A tyrosine on one helix of a Macrococcus phage tail protein marked this binding site, with a leucine-rich patch to one side and a row of acidic residues to the other.

Target sequence: MAKQIELTVDYEKGTKKVFKMKVLTGLHTMRAMRLGAKLEKLNDSKDKEAVLSEIDLIEELLDLITDAYKEQFTKDEMLEGISQSDFYDVLQEQLAMIAAPDIQSKDTKDFLEKKKN

Starting nanobody: DVQLVESGGGLVQPGGSLRLSCAYSGSGIKLKGADWYRQAPGKERELVAGIVRLYSTSADSTNYADSVKGRFTISRDSAKNTVYLQMNSLKPEDTAVYYCNAEFRRGFGLNNYWGQGTQVTVSS

Folding the sequences together gives this model.
Amino acid sequence: MAKQIELTVDYEKGTKKVFKMKVLTGLHTMRAMRLGAKLEKLNDSKDKEAVLSEIDLIEELLDLITDAYKEQFTKDEMLEGISQSDFYDVLQEQLAMIAAPDIQSKDTKDFLEKKKN
Amino acid sequence: DVQLVESGGGLVQPGGSLRLSCAYSGSGIKLKGADWYRQAPGKERELVAGIVRLYSTSADSTNYADSVKGRFTISRDSAKNTVYLQMNSLKPEDTAVYYCNAEFRRGFGLNNYWGQGTQVTVSS
Repeated sequence: MAKQIELTVDYEKGTKKVFKMKVLTGLHTMRAMRLGAKLEKLNDSKDKEAVLSEIDLIEELLDLITDAYKEQFTKDEMLEGISQSDFYDVLQEQLAMIAAPDIQSKDTKDFLEKKKN
Repeated sequence: DVQLVESGGGLVQPGGSLRLSCAYSGSGIKLKGADWYRQAPGKERELVAGIVRLYSTSADSTNYADSVKGRFTISRDSAKNTVYLQMNSLKPEDTAVYYCNAEFRRGFGLNNYWGQGTQVTVSS
């Protein structure tokens, strides 16, 4: 399955467009793995400094994603193209796509089961 | 905080049908995906069916154990906060306690929860 993102590009009509990731390198993988580890550690914290750190990590994630798509869309266009309710799911899915090789829907289920404890 | 309540189990004859429900509730949670497992006496728990939302395609992805393909259907209804397992053409070997395992997103975190189980008995 190709690594991709679906964004709303015309709000009046509800038009959506699919963008495909370009060739990823080991640098993308390392950035994604490092960022994933930071987000996982942050998610275990409860202090208010964790909220501010989350915003910084989200900005870093947006930079990584737009770079993986070779600027086919800007950070603002990506943010505007994702519904509020899907925000974290879309970003986490993109992070996983950058960090790991080709992950299909069934392989995603296997990945989630490995984390159920 | 998070609650999963299974229902719809019972006694049914071979060839019959049942629909299991897994109703979920909780503050600030969003269902990422859910699985139905089953465990018969003396056997290990096994995955029966799973569903997960893929946002890159705006579609749900489903998977099934080979023993239930074509007979069982997993689905979700977000308006009712419920995951279903439609079980058709039931066989005695489908007799088991069925468990819902659901995964919920809060921020970047994912947490798994298990229901209490519901008994399904297929007997003539």

Every verdict on binding came from a prediction, and the structures too were computed rather than measured. Residues are numbered sequentially along each chain, not by an antibody scheme.

The tyrosine was target Y88. In the starting model, binder F108 in CDR3 lay against it and against target L39, E54, I58, L61, L91 and Q92. Along the acidic row, binder K30 in CDR1 formed salt bridges with target D86 and D89, while binder R105 in CDR3 paired with D89. In CDR2, Y55 covered target D86, D89 and V90, and S56 and S58 hydrogen-bonded to a target strand at Q4 and E6.

D35->Y with R105->N on the binder: predicted binding was far down against the starting design. Binder R105 had rested on target D89 and Q92, and a short, neutral asparagine could not reproduce its salt bridge. Binder D35, in CDR1, had made no lasting contact. The variant could not be placed reliably on the target, and either change might have been responsible.

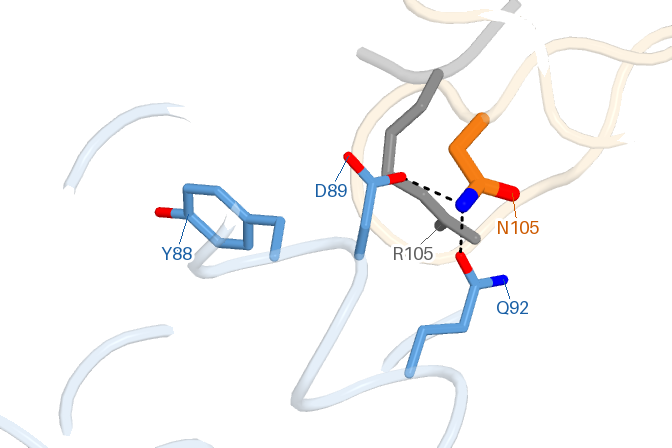
R105->N is shown with the old side chain in gray, the new one in orange, and target Y88, D89 and Q92 in blue. Dashes in these pictures mark polar contacts in a single prediction; the description keeps to bonds found in a majority of the models.

The complex between the target and the R105->N, G107->W variant was predicted to hold far less tightly than the starting one. The arginine was gone again, and a CDR3 glycine that had only grazed target Y88 became a bulky tryptophan. No dependable pose emerged. Suspicion fell on R105->N as the shared change, although it was not tested alone.

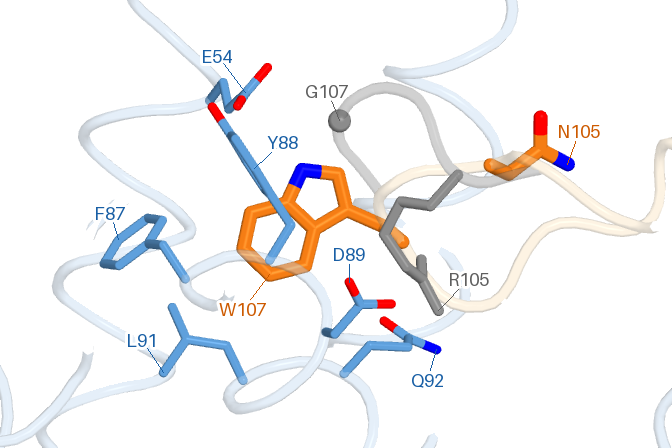
G107->W and R105->N are laid onto the earlier pose, near target E54, Y88, D89 and Q92.

The bottom line on G107->Y was improved predicted binding. Where glycine had hardly reached target Y88, the new tyrosine lay against it. Two aromatic side chains can bury a useful amount of surface between them, which probably explained the gain. This variant became the current lead.

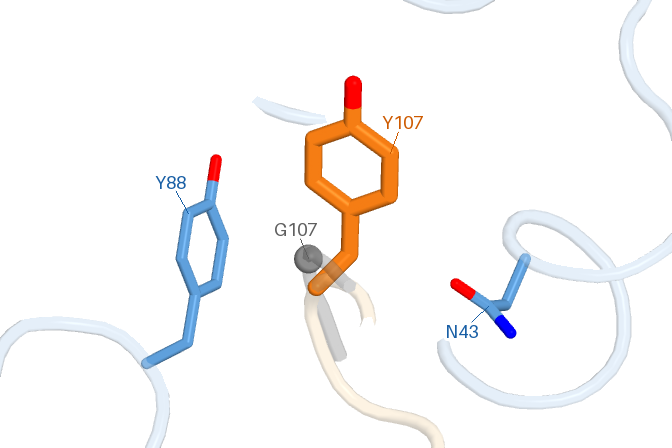
G107->Y is shown with target N43 and Y88.

The binder bearing L54->I and Y55->A was predicted to stick to the target better than the current lead. In CDR2, isoleucine kept leucine's contact with target M1. Alanine gave up tyrosine's contacts with target D89 and V90 but still touched D86 and kept a backbone hydrogen bond to E93.

The binder also resettled. Its R53 gained a salt bridge to target D86, and its S56 left target Q4, gaining a backbone-to-backbone hydrogen bond with E6 and another bond to E93. A smaller residue at 55 may have allowed this fit, though the two changes were not separated. Both were carried forward.

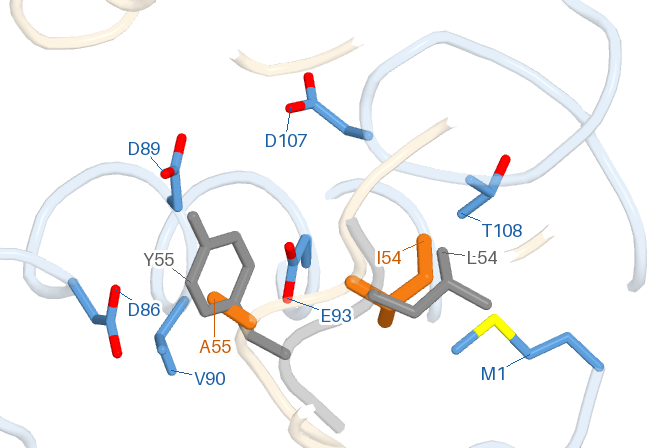
Y55->A and L54->I are shown with target M1, D86, D89, V90 and E93.

Against the target, the I54->D, S56->I form was predicted to perform far worse than the current lead, and it found no convincing pose. Aspartate put a charge where binder I54 had met the nonpolar target M1. Isoleucine removed the hydroxyl of binder S56, a residue that had bonded to target E6, E93 and Q94. Either mismatch could have been enough.

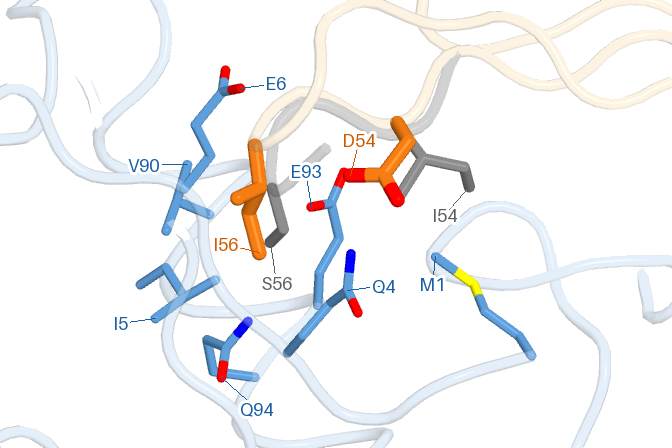
S56->I and I54->D are laid onto the earlier pose, near target M1, E6, E93 and Q94.

When S58->G and R106->K were introduced, predicted binding stayed about steady. Binder position 58 lost its hydrogen bond to target E6, lysine at 106 skimmed target N43 just as arginine had, and the pose moved. Neither original side chain seemed essential, unless the two effects cancelled. The current lead was kept.

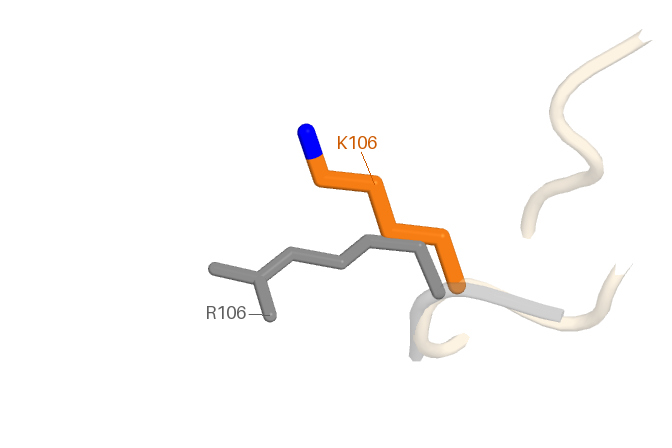
R106->K is shown with no target residue near enough to be drawn.

F108->P with G109->S on the binder: computed binding was down against the current lead. Phenylalanine had spanned target L39, E54, I58, L61, Y88 and L91, whereas proline reached only Y88. Serine lost glycine's faint contact with target N43. As the binder moved, its K32 switched from target E93 to D89, and its R105 no longer lay against Y88 and D89. Uncovering the hydrophobic patch was the likeliest cost, though the serine may have contributed.

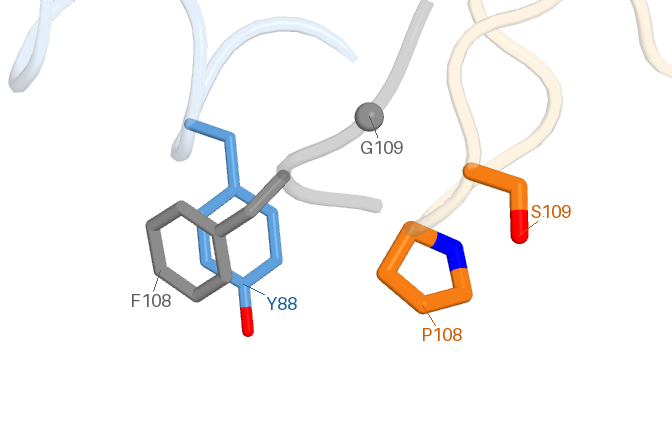
F108->P and G109->S are shown beside target Y88, with the old binder laid onto the new pose.

The complex between the target and the A55->K variant was modelled as far less tight than that of the current lead. Binder A55 had sat against target D86, with a backbone hydrogen bond to E93. Lysine might look suited to such acidic neighbours, yet it gave no trustworthy pose. A lack of room may have outweighed any attraction between the charges.

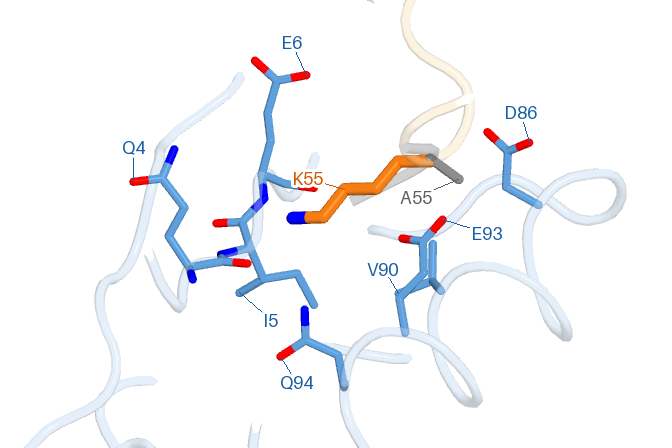
A55->K is laid onto the earlier pose, among target E6, D86, V90, E93 and Q94.

For S56->K, the bottom line was much poorer predicted binding, with no settled pose. This single change showed that the residue at binder position 56 mattered in its own right. Serine had linked target E6 on the strand to E93 and Q94 on the helix, and a long lysine probably could not fit that junction while preserving the hydrogen bonds.

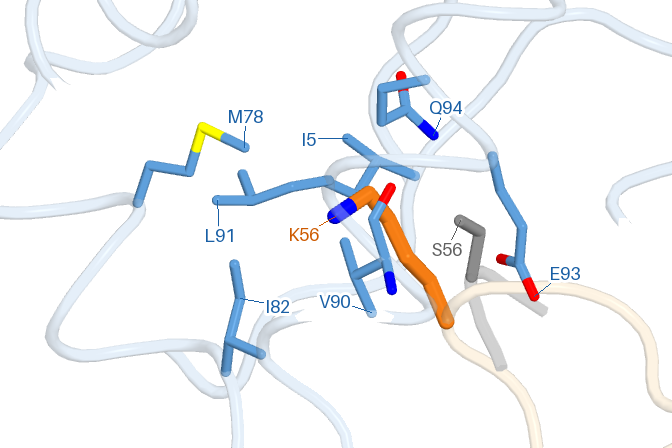
S56->K is laid onto the earlier pose, among target I5, M78, I82, V90, E93 and Q94.

The binder bearing A55->L was expected to stick far worse than the current lead. Leucine reached target D89 and V90 as well as D86, much as the original tyrosine had. Meanwhile binder S56 returned to target Q4, losing its backbone pairing with E6 and its bond to Q94, and binder T57 came off Q4. Extra bulk at 55 thus seemed to buy local contact at the expense of the neighbouring hydrogen bonds.

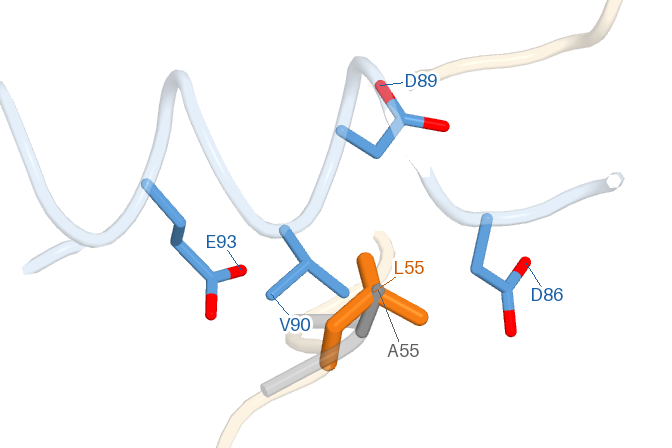
A55->L is shown with target D86, D89, V90 and E93.

Against the target, the R53->N form performed far worse in the prediction than the current lead. Binder R53, in CDR2, had formed a salt bridge with target D86, and with asparagine there the binder had no reliable placement. The acidic row apparently called for the arginine's positive charge, its reach, or both.

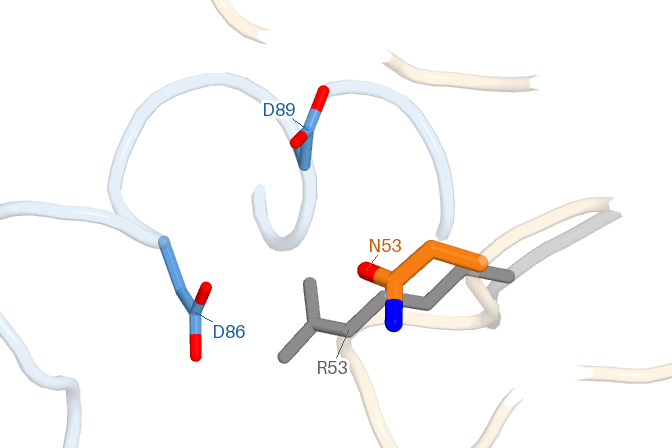
R53->N is shown with target D86 and D89.

Introducing L110->F gave much looser predicted binding than the current lead. The CDR3 leucine had made no consistent contact, and phenylalanine only brushed target D89 and Q92. The binder shifted, and its R105 gained a hydrogen bond to Q92. These contacts did not explain so large a loss.

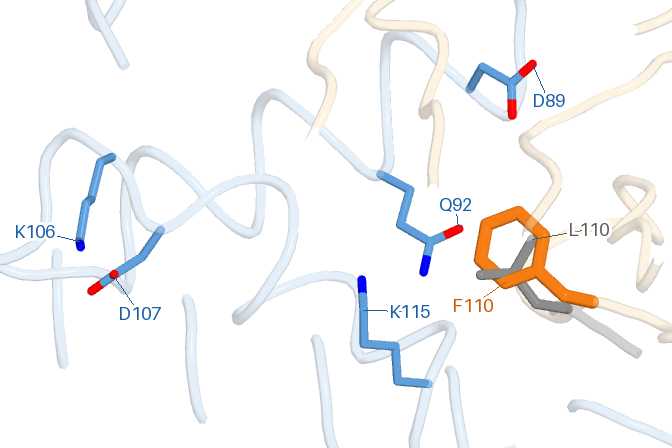
L110->F is shown with nearby target residues, including D89, Q92 and K115.

R105->D with G109->Q on the binder: modelled binding was far down against the current lead, and no credible pose remained. Binder R105 had lain along target Y88, D89 and Q92, so aspartate probably turned its salt bridge with D89 into repulsion. Glutamine also added a side chain where glycine had just reached target N43, leaving each change's share unknown.

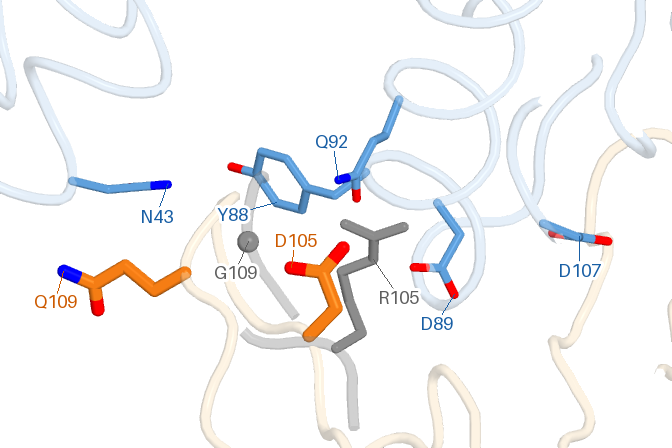
R105->D and G109->Q are shown with target N43, Y88, D89 and Q92.

The complex between the target and the E103->D, Y107->G variant was predicted to hold more tightly than that of the current lead. Neither acid at binder position 103 made steady contact, and the restored glycine only grazed target N43 and Y88. The pose shifted, and binder R105 lost its contact with target Q92. Nothing in these contacts accounted for the gain. Since tyrosine at 107 had helped earlier, the shorter acid may have reshaped CDR3, but it was not tested alone. Both changes passed into the current lead.

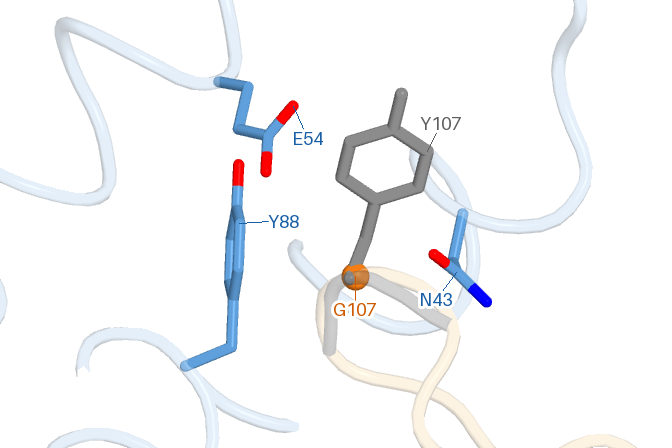
Y107->G is shown with target N43, E54 and Y88.

The bottom line on S56->D with F108->L was much poorer computed binding, without a dependable pose. Aspartate brought a negative charge to where serine had bonded with the acidic target E6 and E93. Leucine stayed hydrophobic but offered less surface than phenylalanine to the patch around target Y88. Both ends of the interface may have suffered.

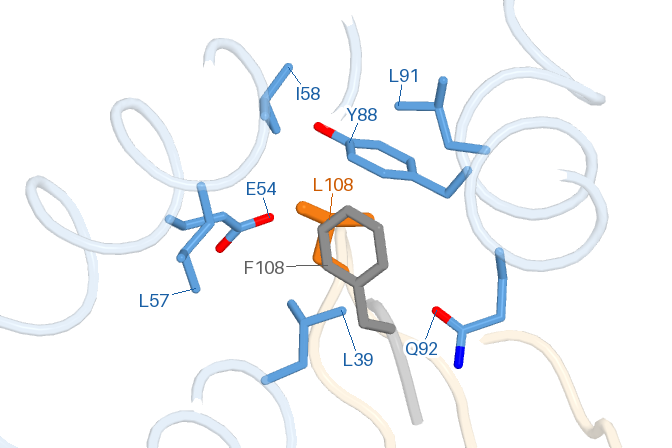
F108->L is shown with target L39, E54, I58, Y88 and L91.

The binder bearing G109->F was predicted to stick worse than the current lead. Glycine had scarcely met target N43, whereas the new ring lay against L39, E40 and N43. In the altered pose, however, binder F108 left target E54 and I58 and picked up L95, and binder R53 lost a salt bridge to target D89. The added contacts seemed to displace more valuable ones.

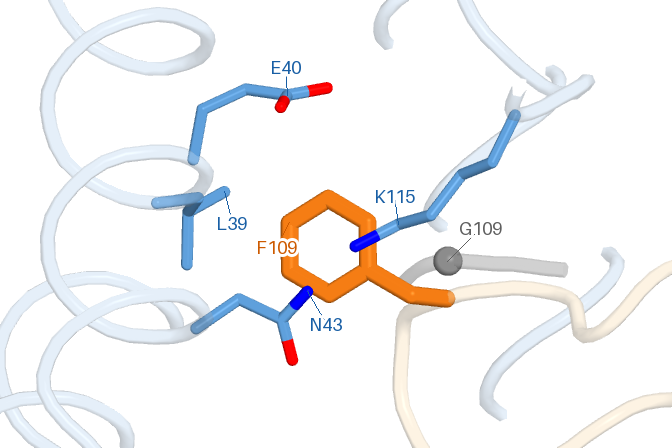
G109->F is shown with target L39, E40, N43 and K115.

Against the target, the G50->V, S56->G form was computed to perform far worse than the current lead and could not be placed with confidence. Glycine lacked the hydroxyl that serine had offered to target E93 and Q94, and may have loosened the loop. Binder G50 had made no regular contact, but valine there could have disturbed CDR2 from within.

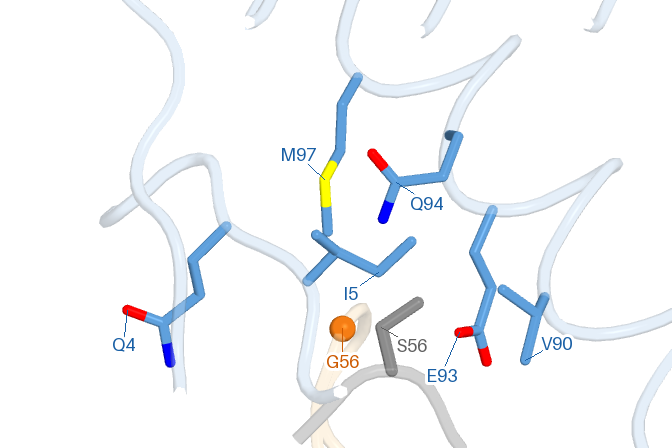
S56->G is shown with target Q4, I5, V90, E93, Q94 and M97.

The best design overall came from the E103->D, Y107->G variant. With position 107 back to glycine, it differed from the start by L54->I, Y55->A and E103->D. Its predicted binding was far better than the starting design's, and its interface was modelled with confidence.

Final nanobody: DVQLVESGGGLVQPGGSLRLSCAYSGSGIKLKGADWYRQAPGKERELVAGIVRIASTSADSTNYADSVKGRFTISRDSAKNTVYLQMNSLKPEDTAVYYCNADFRRGFGLNNYWGQGTQVTVSS

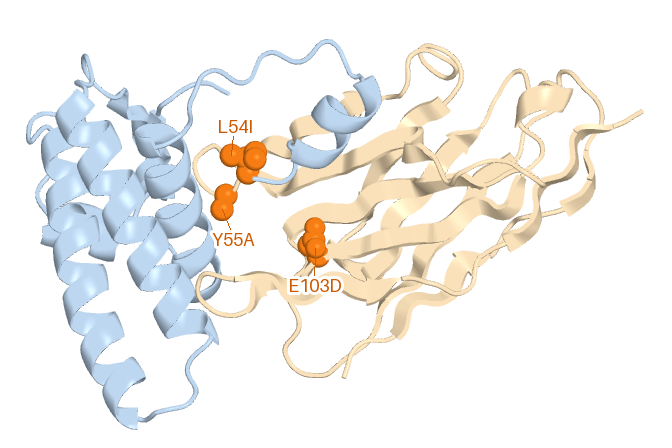
The whole final complex is shown with the target in pale blue, the binder in pale orange, and the side chains that differ from the start as orange spheres.

The predictions favored a binder that met three parts of this target. For the hydrophobic patch of target L39, I58, L61, Y88 and L91, they favored a large aromatic side chain, binder F108. For the acidic row of target D86, D89 and E93, they favored long, positive side chains at binder K30, K32, R53 and R105, of which only R53 was tested alone. Where the target's strand met its helix, they favored a compact CDR2, with nonpolar I54 on target M1, a small alanine at 55, and a serine at 56 bonding to target E6, E93 and Q94.

Binder positions 58 and 106 appeared tolerant, and aspartate at 103 with glycine at 107 was favored for reasons the contacts left open. The predictions argued against leucine or lysine at 55, replacing S56, removing the positive charge at 53 or 105, shrinking F108, and adding bulk at 109 or 110. Extra contact was disfavored when it came at the cost of the CDR2 hydrogen bonds, the salt bridges or the seating of F108.